# Side-chain replacements in a minibinder for nucleoside 2-deoxyribosyltransferase

The target was nucleoside 2-deoxyribosyltransferase from the Pseudomonas syringae group.

Target sequence: MTLGRTPHETAQQIYSMNVAMIHRCAAVLVNLNVFRGLEPDSGSAFEVGMAVALNKPVWAYFEPVTSLRELVSHDEHGFDRDGFMVEDFDLPRNLMLACSWAGTSSTVELGAEALARYLNGLKVMPGE

Starting binder: MPSEEKFRKLIKELFDFVKDDEDYAFVISYRKGGGGDIKLVFLVKKEELEEFEKLYFERKKNQ

Folding the sequences together gives this model.
Amino acid sequence: MTLGRTPHETAQQIYSMNVAMIHRCAAVLVNLNVFRGLEPDSGSAFEVGMAVALNKPVWAYFEPVTSLRELVSHDEHGFDRDGFMVEDFDLPRNLMLACSWAGTSSTVELGAEALARYLNGLKVMPGE
Amino acid sequence: MPSEEKFRKLIKELFDFVKDDEDYAFVISYRKGGGGDIKLVFLVKKEELEEFEKLYFERKKNQ
């Protein structure tokens, strides 16, 4: 075998390169459309958290915009079928994501334009 | 899954936007096997782009 690495070691290399790319970028535009269920890609959610912790602006895109209460089935008391409370913050994603992004757009194209404009607006503010 | 023509059209539209921005390059990270489904877009200062691309291509070799 020409690679000489286990699948886990390959994953570690990809992870390290992704982390290095986040460190070097000015900002990220993240796809938070639901993926394999009712939540966005868990890897993308991790990358949002890392980018925010590194003071990189995060712009999200997804559609349609629906609150978690509209998205997740629940009983009359707000509990899902497994007995967990469905968040009622009028937010379209988990609060850790929705409270941390700089903004949202419905498509990747609109998001790219909006994020670039957002970064240019930051350049005009003295003492950053 | 989008046809190859639809996928190429989407990429061209993103390229046209990136070409017009003076300060930033947009580097697209795709989901493997998703027919061009975008996972993440990095905005990279153009002076940082050469070093950023080294990481991007090295990651791609592992995928």

All structures and binding effects described here were predicted by computer, and none was measured in a lab.

1. The first variant made the binder replacements Y24→L/R59→L. Y24, in the first strand, lay against target A26 and L119, while R59, in the second helix, covered target I14, M17 and M21 and hydrogen-bonded to N18. Predicted affinity was lower than for the starting design, which remained the current lead. L24 found no stable partner, and L59 kept only I14 and M17. Shortening either side chain could have been responsible.

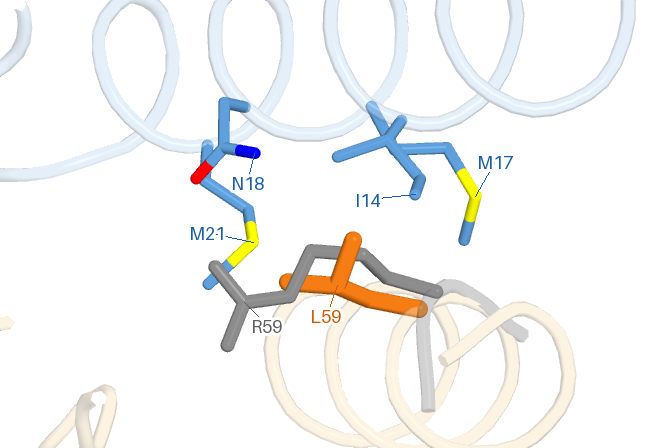
R59→L with target I14, M17, N18 and M21, showing the old side chain in gray, the new one in orange and target residues in blue. Dashes in these pictures mark polar contacts in a single prediction; a bond that most other predictions lack is treated as absent in the text.

2. K39→R/R59→M revisited position 59 and changed a lysine in the second strand that paired backbones with target N31 and formed a salt bridge with E47. The variant scored about level with the current lead and was not kept. R39 preserved both interactions and added a hydrogen bond to target N18, while M59 touched only M17 and M21. The replacements may have been individually mild or may have offset each other.

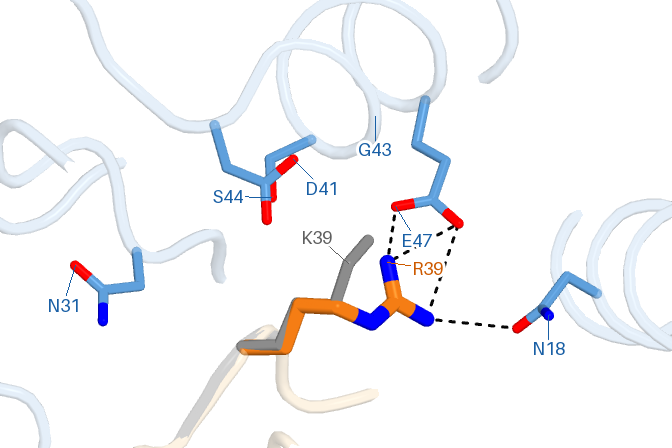
K39→R with target N18, N31, D41, G43, S44 and E47.

3. E58→R/N62→P altered the end of the second helix, where E58 rested on target M17, and N62 touched I14 and hydrogen-bonded to R5. The pair was expected to reduce affinity. R58 still reached M17, but P62 had no lasting contact, and binder Q63 lost target I14. Proline lacks the backbone NH that a helix uses, so it may have unsettled this turn, though the charge reversal at 58 could also have counted.

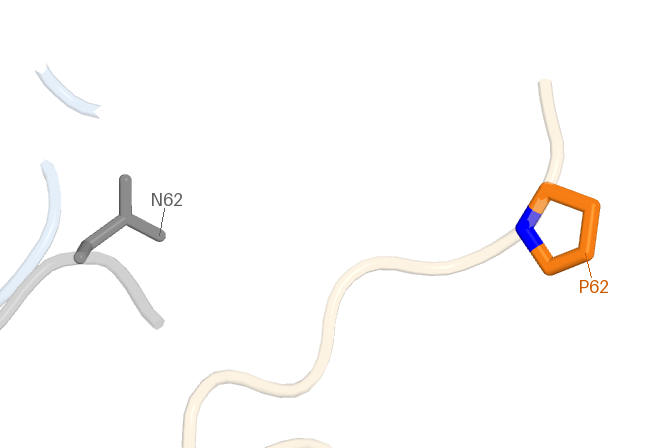
N62→P, with the old binder overlaid on the new pose and no target residue near enough to draw.

4. L10→A/D23→G trimmed a leucine in the first helix that grazed target E109 and a loop aspartate that formed a salt bridge with target K123. Predicted affinity was essentially unchanged, and the current lead stayed. Neither new residue held on to the target, suggesting that the original contacts contributed little.

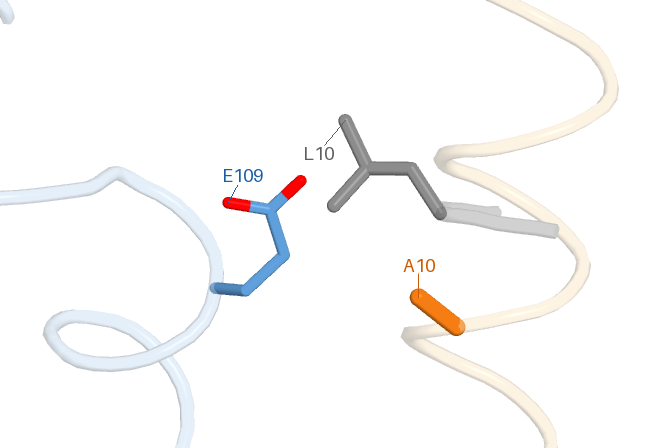
L10→A near target E109, with the old binder overlaid on the new pose.

5. F42→L changed a second-strand residue nestled among target M21, I22, C25 and V28. This variant was predicted to bind more weakly. Leucine kept the other contacts but no longer reached I22, and binder R31 also lost its salt bridge to target D41. The aromatic ring probably filled this hydrophobic patch more completely.

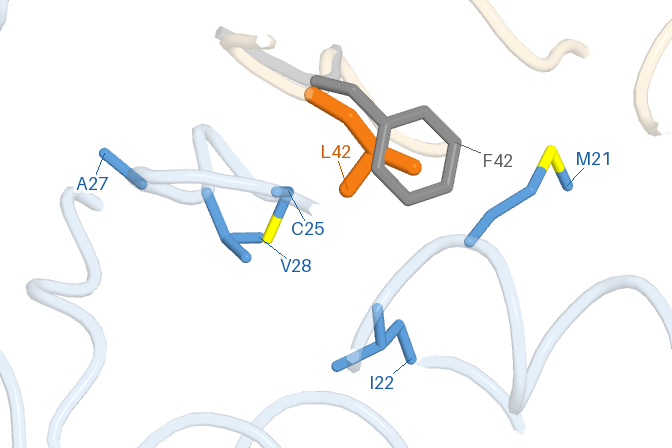
F42→L with target M21, I22, C25, A27 and V28.

6. R31→L/E58→L put leucine in place of two charged residues. R31, in a binder loop, lay on target F35 and paired with D41, and E58 touched target M17. The variant scored below the current lead. L58 retained M17, whereas L31 made no steady contact and binder L43 lost target L115. Removing the arginine was a plausible cause, although the pair could not establish that.

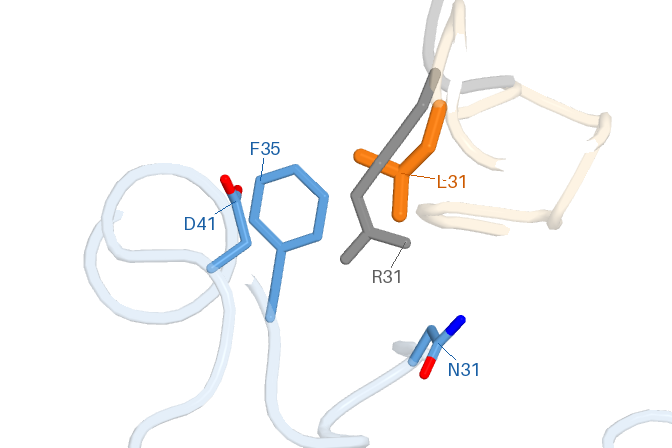
R31→L with target N31, F35 and D41.

7. R31→H changed only the arginine that bridged target F35 and D41. Predicted affinity fell. Histidine held neither partner, and a new salt bridge from binder K39 to target D41 did not make up the difference. Shorter and mostly uncharged, histidine probably could not match arginine's ability to lie against a ring while reaching a carboxylate.

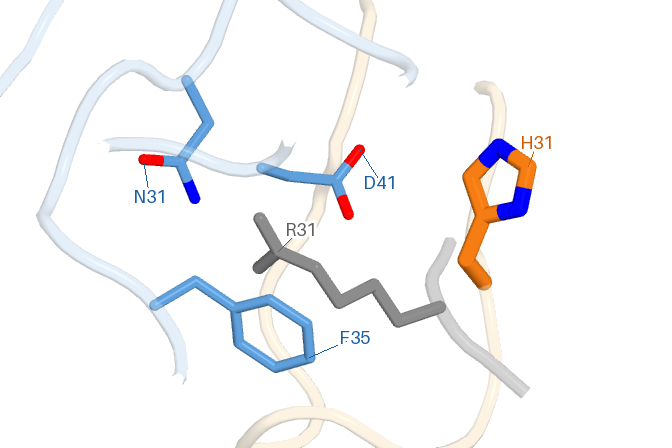
R31→H with target N31, F35 and D41.

8. F17→R replaced a first-helix ring that sat on target A112 and E113. The variant was predicted to bind about as tightly as the current lead and was set aside. R17 only brushed E113, and binder E13 no longer lay near the like-charged target E109. Relief of that repulsion may have balanced the lost packing, or the ring may have added little.

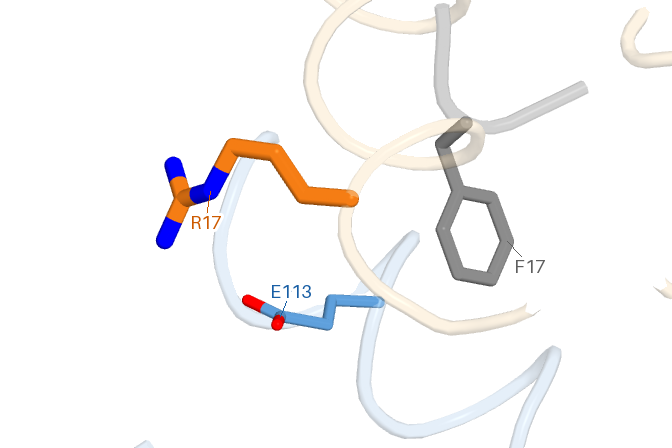
F17→R near target E113, with the old binder overlaid on the new pose.

9. I38→Y/L40→F enlarged two residues at the start of the second strand. I38 touched target V108 and made a backbone hydrogen bond to N31, and L40 rested on target V28 and V30. These replacements were expected to reduce affinity. Both kept their partners, with Y38 adding target Y61 and F40 adding S44 and E47, but binder F26 lost target A112 and binder R31 lost F35. The extra bulk may have displaced other parts of the interface.

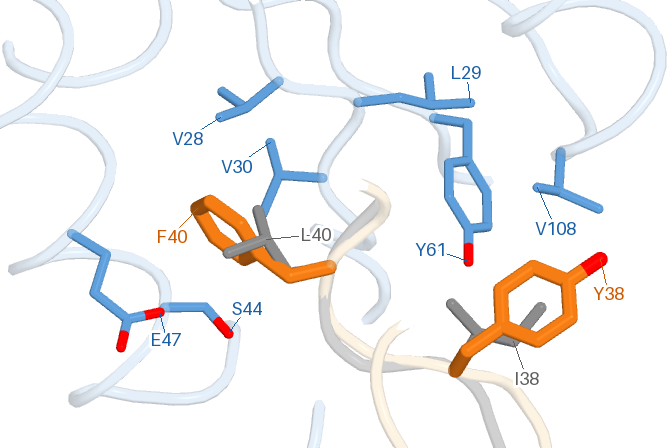
I38→Y/L40→F with target V28, L29, V30, S44, E47, Y61 and V108.

10. K39→W put tryptophan in place of the lysine that paired with target N31 and E47. The variant scored far below the current lead. No reliable bound arrangement emerged, so its contacts could not be read. One possibility is that the rigid indole did not fit the polar site that had accommodated flexible lysine and arginine.

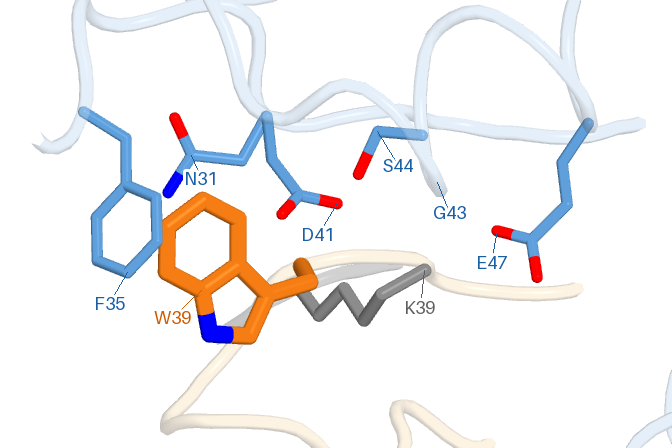
K39→W with target N31, F35, D41, G43, S44 and E47.

11. G34→R/L43→F changed a loop glycine with no stable target contact and a second-strand leucine that touched target A27, L115 and L119 and paired backbones with A26 and A27. Predicted affinity was higher, and this variant became the current lead. F43 kept all of those interactions and extended to target A112 and A116, while R34 found no steady partner. Better filling of the hydrophobic surface between the target's strand and helix was the likelier explanation, though neither replacement was tested alone.

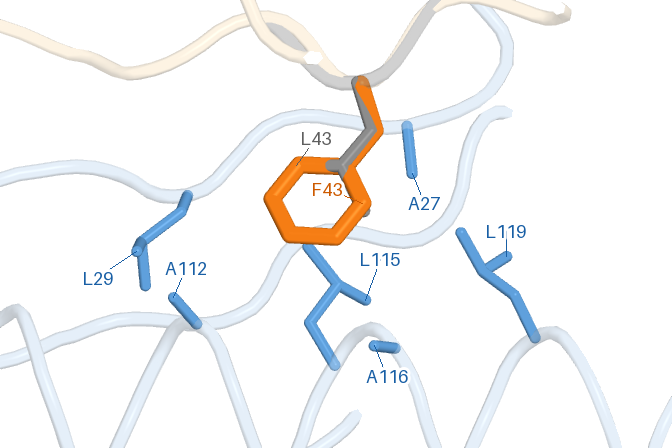
L43→F with target A27, L29, A112, L115, A116 and L119.

12. R31→W/K39→Y placed aromatic rings at the binder positions that formed salt bridges with target D41 and E47. The variant was predicted to bind more weakly than the current lead. W31 merely skimmed D41 and lost F35, and Y39 kept only the backbone pairing with target N31. Both the missing arginine and a bulky ring at 39 were plausible causes, given the earlier single replacements.

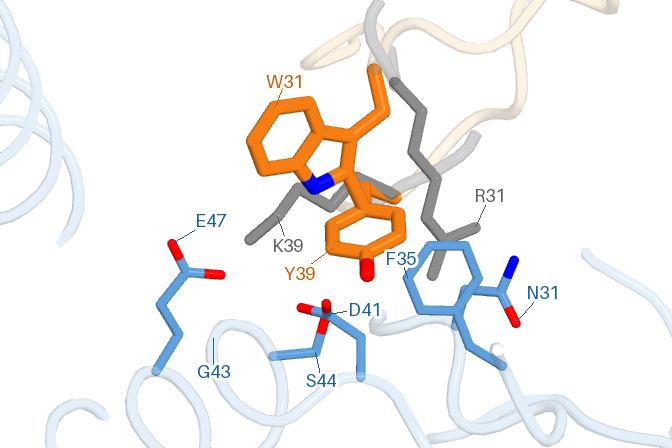
R31→W/K39→Y with target N31, F35, D41, G43, S44 and E47.

13. D21→N removed the charge from a loop residue that lightly touched target A116 and N120. It scored above the current lead and took its place. N21 itself had no stable contact, but binder L14, F17 and V18 gained packing on target E109, L110 and E113, respectively, and binder E13 left the vicinity of E109. The benefit may have been indirect, with the first helix settling differently against an acidic stretch of the target.

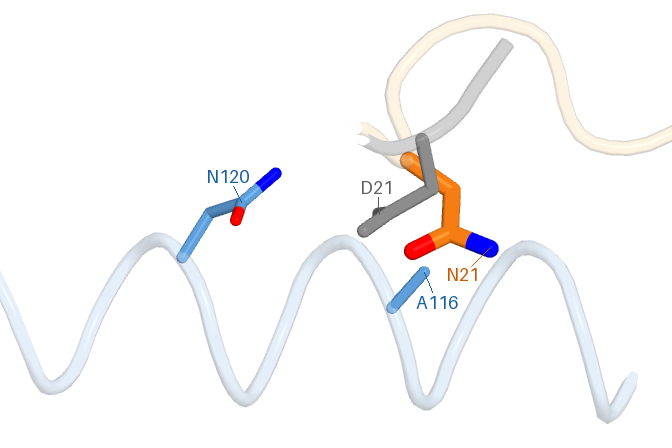
D21→N with target A116 and N120.

14. R31→S/D37→E shortened the arginine on target F35 and D41 and lengthened a loop aspartate that grazed target N31. Predicted affinity was lower. S31 lost both partners, and E37 still only grazed N31. Binder R34 moved onto F35 but apparently could not substitute for R31, and binder E13 again approached the like-charged target E109.

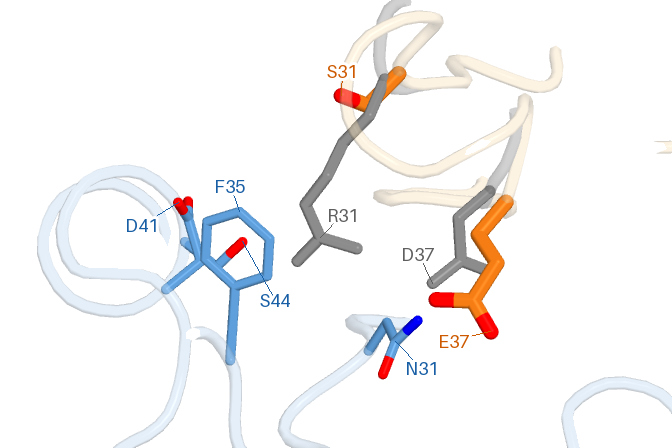
R31→S/D37→E with target N31, F35, D41 and S44.

15. D20→L/I38→Y changed a first-helix residue whose backbone hydrogen-bonded to target N120, along with the isoleucine beside target N31 and V108. The variant was predicted to bind much more weakly. L20 lost its contact, Y38 added a backbone hydrogen bond to target Y61, and the salt bridge from binder R31 to target D41 disappeared. Both variants containing Y38 disturbed R31, hinting at a knock-on effect, but the contacts did not explain so large a drop.

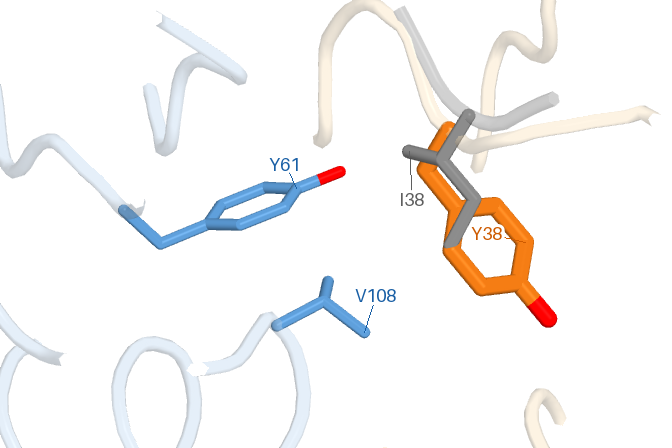
I38→Y with target Y61 and V108.

16. K39→T/N62→L replaced the lysine paired with target N31 and E47 and the second-helix asparagine that now touched target Q13 and hydrogen-bonded to R5. The pair was expected to enhance affinity and became the current lead. T39 kept the backbone pairing without the salt bridge, and L62 spread across target Q13, I14 and M17. The first helix also shifted its contacts, bringing binder L10 onto target V108 and E109. Threonine favors strands, and leucine suits both helices and nonpolar surfaces, so either could have helped.

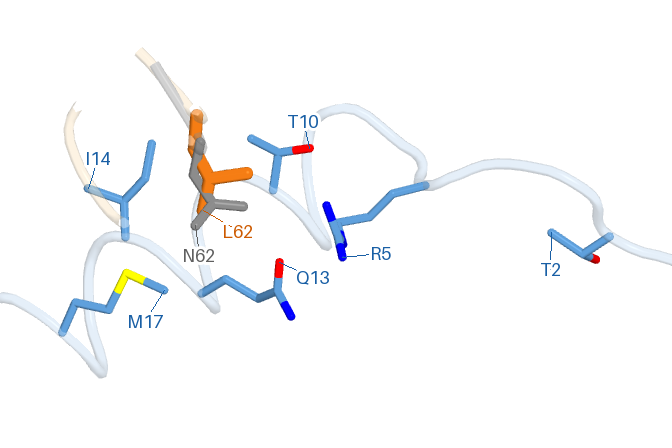
N62→L with target T2, R5, T10, Q13, I14 and M17.

The best design carried D21→N/G34→R/K39→T/L43→F/N62→L. It scored far above the starting binder and had a confidently predicted interface, in which binder N21 now hydrogen-bonded to target N120.

Final binder: MPSEEKFRKLIKELFDFVKDNEDYAFVISYRKGRGGDITLVFFVKKEELEEFEKLYFERKKLQ

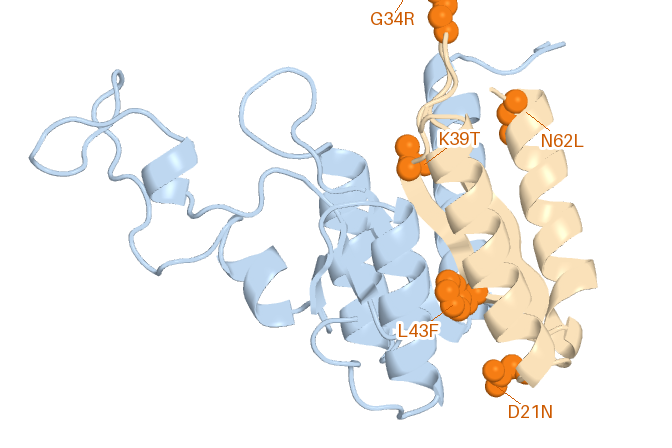
The final complex, with the target in pale blue, the binder in pale orange and side chains that differ from the start as orange spheres.

For this target, the predictions favor a binder whose residues 38 to 43 pair backbones with the target strand from A26 to N31, with hydrophobic side chains on both faces. Phenylalanine was preferred to leucine at binder position 42, against target M21, C25 and V28, and probably also at 43, against target A27, L115 and L119. Position 39 accepted lysine, arginine or threonine, so its salt bridge appeared dispensable.

Around that strand, the predictions favor arginine at binder position 31, facing target F35 and D41, and asparagine over aspartate at 21. The second helix covered target I14, M17 and M21, where a long side chain at binder position 59 and leucine at 62 appeared suitable. Binder positions 10, 17 and 23 looked more forgiving, at least in the starting design.

The clearest things to avoid are tryptophan at binder position 39, histidine at 31 and leucine at 42, each of which lowered predicted affinity on its own. Other replacements of R31, tyrosine at 38 or 39 and proline at 62 also merit caution, although they were tried only alongside a second change.